Client: One glutamate on my target, 3'-phosphatase 5'-polynucleotide kinase, meets both chains of an antibody Fv, in a site otherwise rich in lysines.

The target: MSSFTRRLPPRLHQVSRDKEHSGGRVNYYLAKVEHPRREDQPPYQAECEDIISALGMTFDEGCAFKAIWRSASARTFGGGKAGHDPVYDAQKVQHYGRQMEHVARHKVLSPLEKACTLGTGE

The starting Fv: VH: QVQLVQSGAEVKKPGASVKVSCKASGYIFTSQKIHWVRQAPGQGLEWMGWIDPNLDETNYAQKVQGRVTMTADTSTSTAYMDLRSLRSDDTAVYYCARDFGIIHAAVWGQGTTVTVSS VL: DIVMTQTPLSLSVTPGQPASISCKSSQSLEDEFGDSQLYWYLQKPGQPPQLLIYEADDLKSGVPDRFSGSGSGTDFTLKISRVEAEDVGIYYCMQVFSSQFTFGQGTKVEIK

Computed backbone of the complex, before any changes:
């Protein structure tokens, strides 16, 4: 009956609670991409794990990325783990950023990767 | 699909060594640790250690420390587990498993049966 | 080493009924960020283990939502809201809190 809801404001928290009551988990590792920039790409559902895999993220990169994703999802759509504080996610990003720096300084390169670094002063 | 393909079954005598291979594909090999986990017949899972191909670092379970060497060949995207001084209680299926970003041992090979018999 | 203790060791379930598996650790698995470093795996007959849940309650992508994890510190639970025939196998908890990863002894789930 209601085809357009500008007169019926949406309630993000109610939508999140409905998903939580479906017998499933909180799905804050999913994000709907409503307006993809590629002109012939229809809207799609992005999963945090798919992006981690597609980019071949390291453990430290993935941990930082997941913390950013979860923090943004919780702020935008509500929900989240009981007892989790957005400060914890921020501290994770700081921690894993330092780990990424450490790895970058000490990375073991393959022969091909070593050959490609000649222009960087290695 | 399986992204980790292990070498074939082995039969060994006590005191010998075995080297199991784990060929990786479909991801950047140096981006993820490789774990080795074994399972004796009718028994549970036992973690043996991991190798980080990026840092050329290893961490072995205390129970096998001194008998195991884990290596990685980045040019062939292949991890190896070498277990020495074999005993009959080393009879097991040996699995390799890789991390998936933040998730340890998320993707598993098909397993390699190693039988140690006199 | 951190000792992981699962109960029960064997569970026989009528299809469509719930199942619950306990995993207790000999010390806290909570890291400095408040996340519990506890994983759940299912090993179906004749197959390698497959990951179900990481960090105690985060469901691996592609795992059915009838699976859920809960708990923190030393006490953890895996629940299956409605057991299906494909859920048969051995369930393992694993801690990754310490540098010495350890599994629980396993819980065999059968259909009865």
């Amino acid at each position: 009956m209601s085809s357009f809801t500008r007169r019926l404001p949406p309630r993000l928290h109610q939508v999140s609670r409905d998903k939580e009551h479906s017998g499933g988990r909180v799905n804050y590792y999913l994000a709907k991409v409503e307006h993809p920039r590629r002109e012939d790409q229809p809207p799609y559902q992005a999963e945090c794990e798919d992006i981690i895999s597609a980019l071949g993220m390291t453990f430290d990169e993935g941990c930082a990325f997941k913390a950013i994703w979860r923090s943004a999802s919780a702020r935008t759509f509500g929900g989240g783990k009981a007892g989790h504080d957005p400060v914890y996610d921020a501290q994770k990003v700081q921690h894993y950023g330092r780990q990424m720096e450490h790895v970058a300084r000490h990375k073991v390169l393959s022969p091909l990767e070593k050959a490609c670094t000649l222009g960087t002063g290695e | 699909q399986v992204q980790l393909v292990q070498s074939g079954a082995e039969v060994k005598k006590p005191g010998a060594s075995v080297k199991v291979s784990c060929k990786a594909s479909g991801y950047i090999f140096t981006s993820q640790k490789i774990h080795w986990v074994r399972q004796a017949p009718g028994q549970g899972l036992e973690w043996m250690g991991w190798i980080d191909p990026n840092l050329d670092e290893t961490n072995y379970a205390q129970k096998v420390q001194g008998r195991v060497t884990m290596t990685a060949d980045t040019s062939t995207s292949t991890a190896y587990m070498d277990l020495r001084s074999l005993r009959s209680d080393d009879t097991a299926v040996y699995y390799c498993a890789r991390d998936f970003g933040i998730i340890h041992a998320a993707v598993w090979g098909q397993g390699t049966t190693v039988t140690v018999s006199s | 080493d951190i000792v992981m203790t699962q109960t029960p060791l064997s569970l026989s379930v009528t299809p469509g009924q719930p199942a619950s598996i306990s995993c207790k650790s000999s010390q806290s698995l909570e890291d400095e960020f408040g996340d519990s470093q506890l994983y759940w795996y299912l090993q179906k007959p004749g197959q390698p283990p497959q990951l179900l849940i990481y960090e105690a309650d985060d469901l691996k992508s592609g795992v059915p939502d009838r699976f859920s994890g809960s708990g923190s510190g030393t006490d953890f639970t895996l629940k299956i809201s409605r057991v299906e025939a494909e859920d048969v196998g051995i369930y393992y908890c694993m801690q990754v809190f310490s540098s010495q990863f350890t599994f629980g002894q396993g819980t065999k789930v059968e259909i009865k």

Consultant: Every structure and outcome here is a model's prediction of the interface, with no laboratory measurement behind it. Numbering runs sequentially along each chain.

Client: What about light-chain D57E? Asp57, in CDR-L2, forms a salt bridge with target Lys81.

Consultant: The model sees no real difference. The pose shifts, Glu57 rests against Lys81, and light-chain Asp58 gains a hydrogen bond to target Tyr28, perhaps offsetting the lost bridge. Asp57 stays.

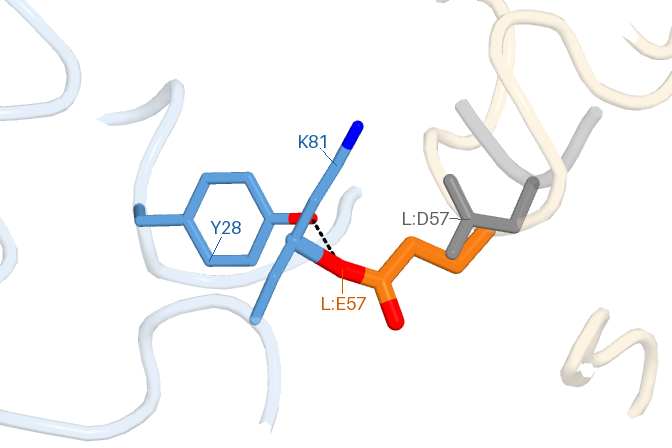
Light-chain D57E near target Tyr28 and Lys81, with the old side chain gray, the new one orange and target residues blue. Throughout, dashed lines are the polar contacts of just the one model drawn; the text counts only contacts that most of the models share.

Client: And light-chain D58N? Asp58 pairs with target Lys66 and Lys81.

Consultant: Binding is predicted to be about as likely. Uncharged Asn58 only grazes target Val26, Tyr29 and Lys66, and other light-chain links to target Glu47, Glu49 and Lys92 disappear. The contacts don't explain why this costs so little. Asp58 is retained.

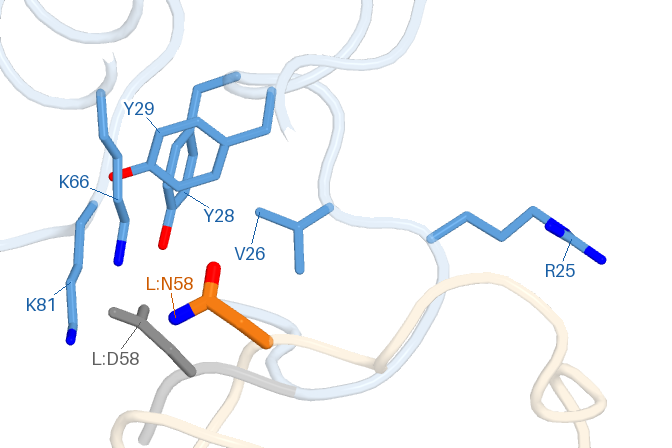
Light-chain D58N with target Val26, Tyr29, Lys66 and Lys81.

Client: Heavy-chain N54D? In CDR-H2, Asn54 shares a backbone hydrogen bond with target Val108.

Consultant: That is computed to be neutral, so the starting design stands. Asp54 makes a salt bridge with target Lys107 instead, apparently an even trade.

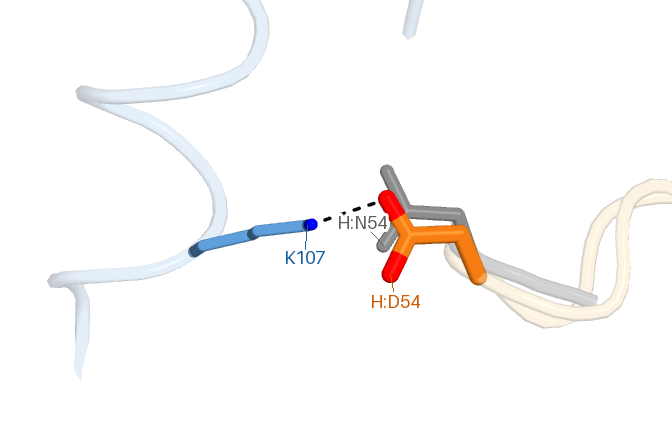
Heavy-chain N54D beside target Lys107, with the old binder laid onto the new pose.

Client: Take heavy-chain G101M + light-chain F33K. Gly101, in CDR-H3, lightly contacts target Ile52 and Met57 through Phe59. Phe33, in CDR-L1, lies against target Gln91, Lys92 and His95.

Consultant: This variant is far less likely to bind, by the model, and is dropped. No reliable pose emerges. Methionine may crowd a tight space, or lysine may be repelled by Lys92, but the two effects can't be separated.

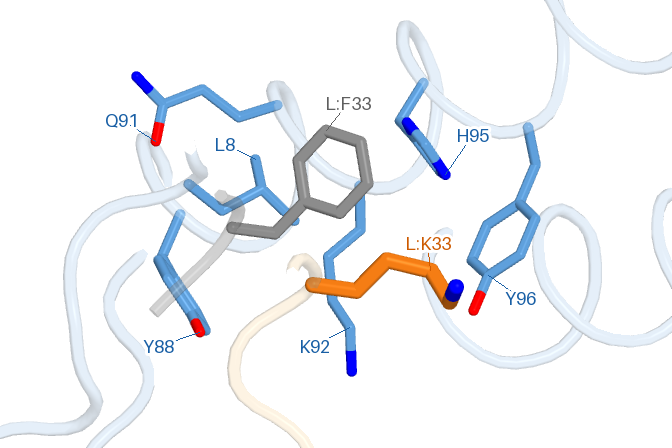
Light-chain F33K with target Gln91, Lys92 and His95.

Client: How about heavy-chain S31N + L55I? Ser31, in CDR-H1, skims target Gly56 through Phe59, while Leu55, in CDR-H2, just reaches target Val103 and His106.

Consultant: The pair is computed to be favorable and becomes the best design so far. Asn31 hydrogen-bonds to the Gly56 backbone and touches target Thr58, while Ile55 settles against Val103 and His106. Light-chain Lys60 loses its salt bridge to target Glu49. The amide's longer reach, a closer hydrophobic fit or both could account for the gain.

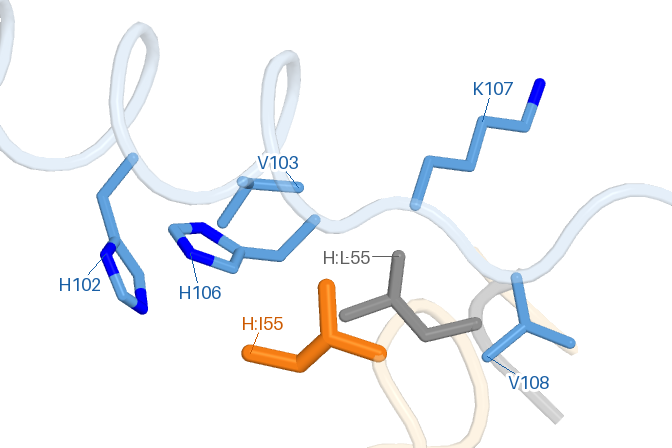
Heavy-chain L55I with target Val103 and His106.

Client: Light-chain L59S? Leu59, in CDR-L2, has no consistent target contact.

Consultant: The prediction hardly moves. Ser59 brushes target Gly23, Gly24, Arg25 and Glu49, probably too lightly to matter. Leucine remains.

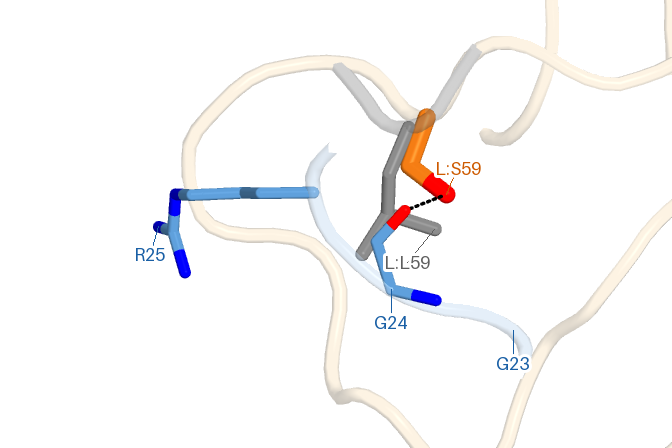
Light-chain L59S near target Gly23, Gly24 and Arg25.

Client: What does heavy-chain I102A do? Ile102, in CDR-H3, sits against target Gly62, Cys63 and Lys66.

Consultant: It makes binding more likely, by the model, and is carried forward. Ala102 keeps the Gly62 and Cys63 contacts, and light-chain Lys60 regains its bridge to target Glu49. Glycine offers no side chain, so a small methyl group may let the loop nestle closer to this helix.

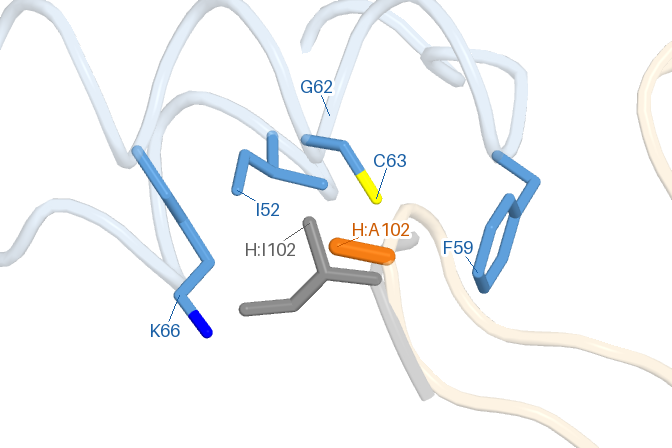
Heavy-chain I102A with target Gly62, Cys63 and Lys66.

Client: Consider heavy-chain N54D + light-chain F33D. Asn54 now touches target Lys107, and Phe33 still covers target Gln91, Lys92 and His95.

Consultant: Together they are computed to be strongly unfavorable, and neither is kept. Asp54 bridges to Lys107, while Asp33 touches only Lys92. N54D alone is neutral in the starting design, so suspicion falls on F33D: a short carboxylate probably can't replace the ring's broad contact with the helix.

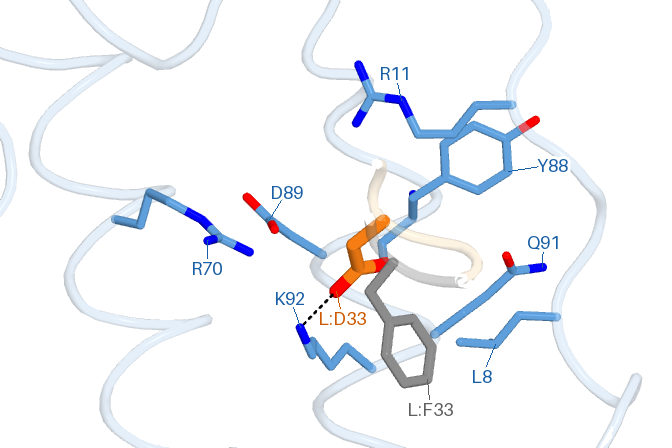
Light-chain F33D with target Tyr88, Gln91 and Lys92.

Client: And heavy-chain N54R, from that same contact with target Lys107?

Consultant: By the model, it is neither more nor less likely to bind. Arg54 lies along target Val103 and Lys107, where added contact may balance charge repulsion. Asn54 stays.

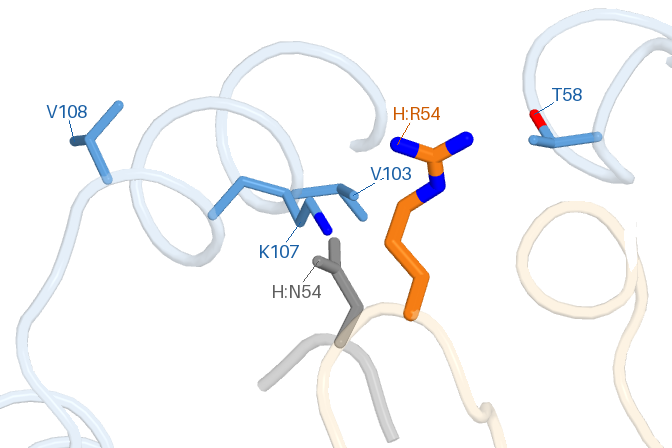
Heavy-chain N54R near target Val103, Lys107 and Val108.

Client: Heavy-chain F100Q? Phe100, in CDR-H3, rests on target Glu49 and Ser53.

Consultant: This mutation is computed to be favorable and joins the best design so far. Gln100 hydrogen-bonds to Ser53, suggesting that an amide suits this polar patch better than a ring. Glu49 gains packing from heavy-chain Ile103 and a hydrogen bond from light-chain Tyr54. Light-chain Asp58 picks up target Tyr29 but loses its bridge to target Lys81.

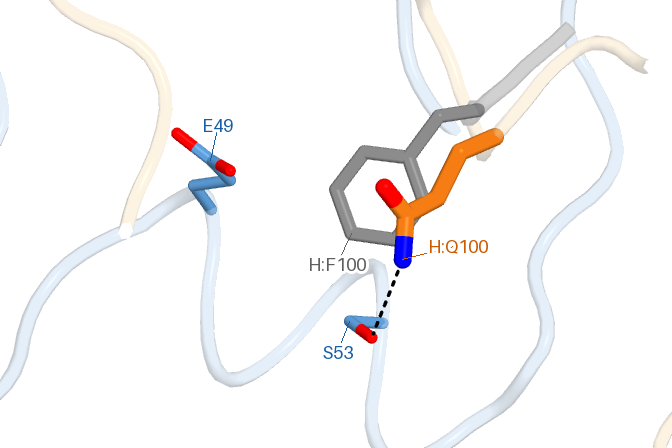
Heavy-chain F100Q with target Glu49 and Ser53.

Client: What of heavy-chain N54R + light-chain L59W? Asn54 again bonds to the backbone of target Val108. Leu59 now meets target Arg25 through packing and a backbone hydrogen bond.

Consultant: The computed result is level with the best design so far, which stands. Arg54 keeps the backbone bond and adds target Val103, while Trp59 touches target Arg25 and Asn27. Target Glu49 loses contacts with heavy-chain Ile103 and light-chain Ser61, so gains and losses may cancel.

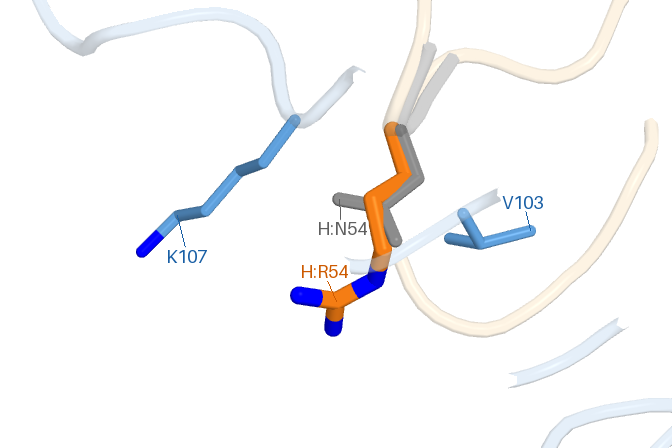
Heavy-chain N54R beside target Val103 and Lys107.

Client: Light-chain L59Q, replacing that leucine against target Arg25?

Consultant: Predicted binding is essentially unchanged, and leucine is kept. Gln59 shifts to target Gly24, packing there and bonding backbone to backbone. This target loop seems to accept quite different neighbors.

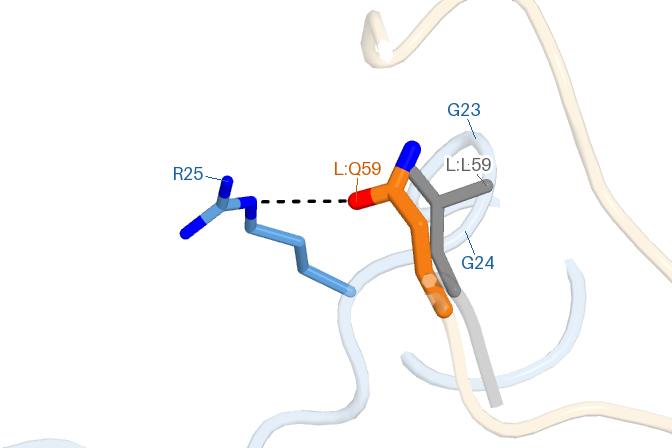
Light-chain L59Q with target Gly23, Gly24 and Arg25.

Client: Light-chain K60R? Lys60, in CDR-L2, has that salt bridge to target Glu49.

Consultant: The model rates it about equally likely to bind, so Lys60 remains. Arg60 only skirts target Arg25 and Glu49, and light-chain Ser61 loses a hydrogen bond to Glu49. The bridge appears dispensable.

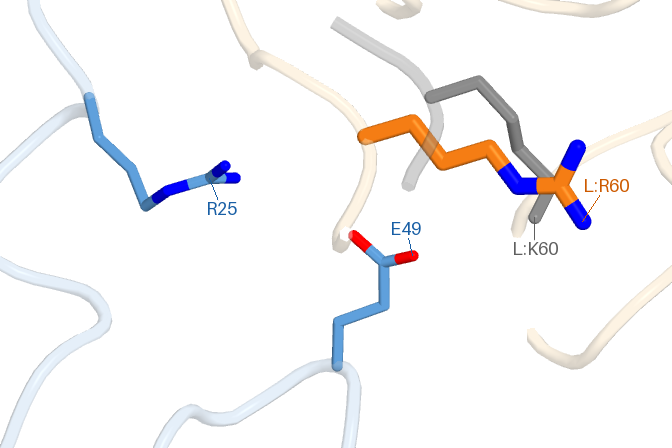
Light-chain K60R near target Arg25 and Glu49.

Client: And light-chain Y54L + L59I? Framework Tyr54 hydrogen-bonds to target Glu49, and Leu59 contacts target Arg25.

Consultant: Binding becomes less likely, by the model, and the pair is set aside. Ile59 preserves the Arg25 contacts, but Leu54 merely brushes target Lys66. Glu49 loses hydrogen bonds from both the tyrosine and light-chain Ser61. Y54L is the likelier cause, though it isn't isolated. Since the tyrosine's bond also vanishes in the neutral D58N variant, the ring itself may matter.

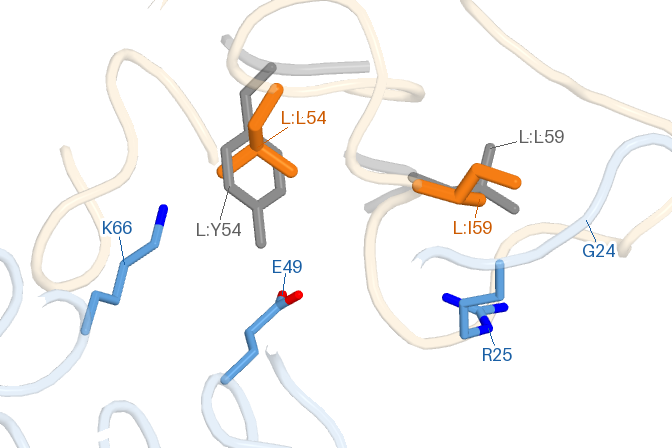
Light-chain Y54L + L59I with target Arg25, Glu49 and Lys66.

Client: Which design comes out best overall?

Consultant: The one carrying heavy-chain S31N + L55I + F100Q + I102A. By the model, it is far more likely to bind than the start, with moderate confidence in its interface.

Its sequence: VH: QVQLVQSGAEVKKPGASVKVSCKASGYIFTNQKIHWVRQAPGQGLEWMGWIDPNIDETNYAQKVQGRVTMTADTSTSTAYMDLRSLRSDDTAVYYCARDQGAIHAAVWGQGTTVTVSS VL: DIVMTQTPLSLSVTPGQPASISCKSSQSLEDEFGDSQLYWYLQKPGQPPQLLIYEADDLKSGVPDRFSGSGSGTDFTLKISRVEAEDVGIYYCMQVFSSQFTFGQGTKVEIK

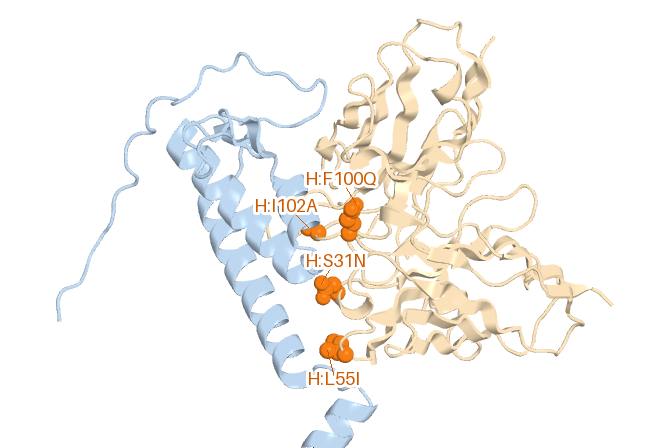
The final complex, with the target pale blue, the binder pale orange and side chains that differ from the start as orange spheres.

Client: So what does this target want from a binder?

Consultant: In the heavy chain, the predictions favor an amide at 100 for target Ser53 and a small side chain at 102 against target Gly62 and Cys63. Asn31 and Ile55 are favored as a pair, meeting the target's Gly56 backbone and its Val103 and His106. Heavy-chain Gln32 and His104 hold target Met57 and Phe59, though no variant probes them.

In the light chain, the predictions favor keeping aromatic Phe33 and Tyr54, on the evidence of paired mutations. Acidic Asp35 and Glu55, never varied, complement the target's lysines. Light-chain 57 through 60 and heavy-chain 54 tolerate the single mutations tried, without gain. The things to avoid appear to be charge at light-chain 33, loss of the tyrosine at light-chain 54, and bulk at heavy-chain 102 and possibly 101.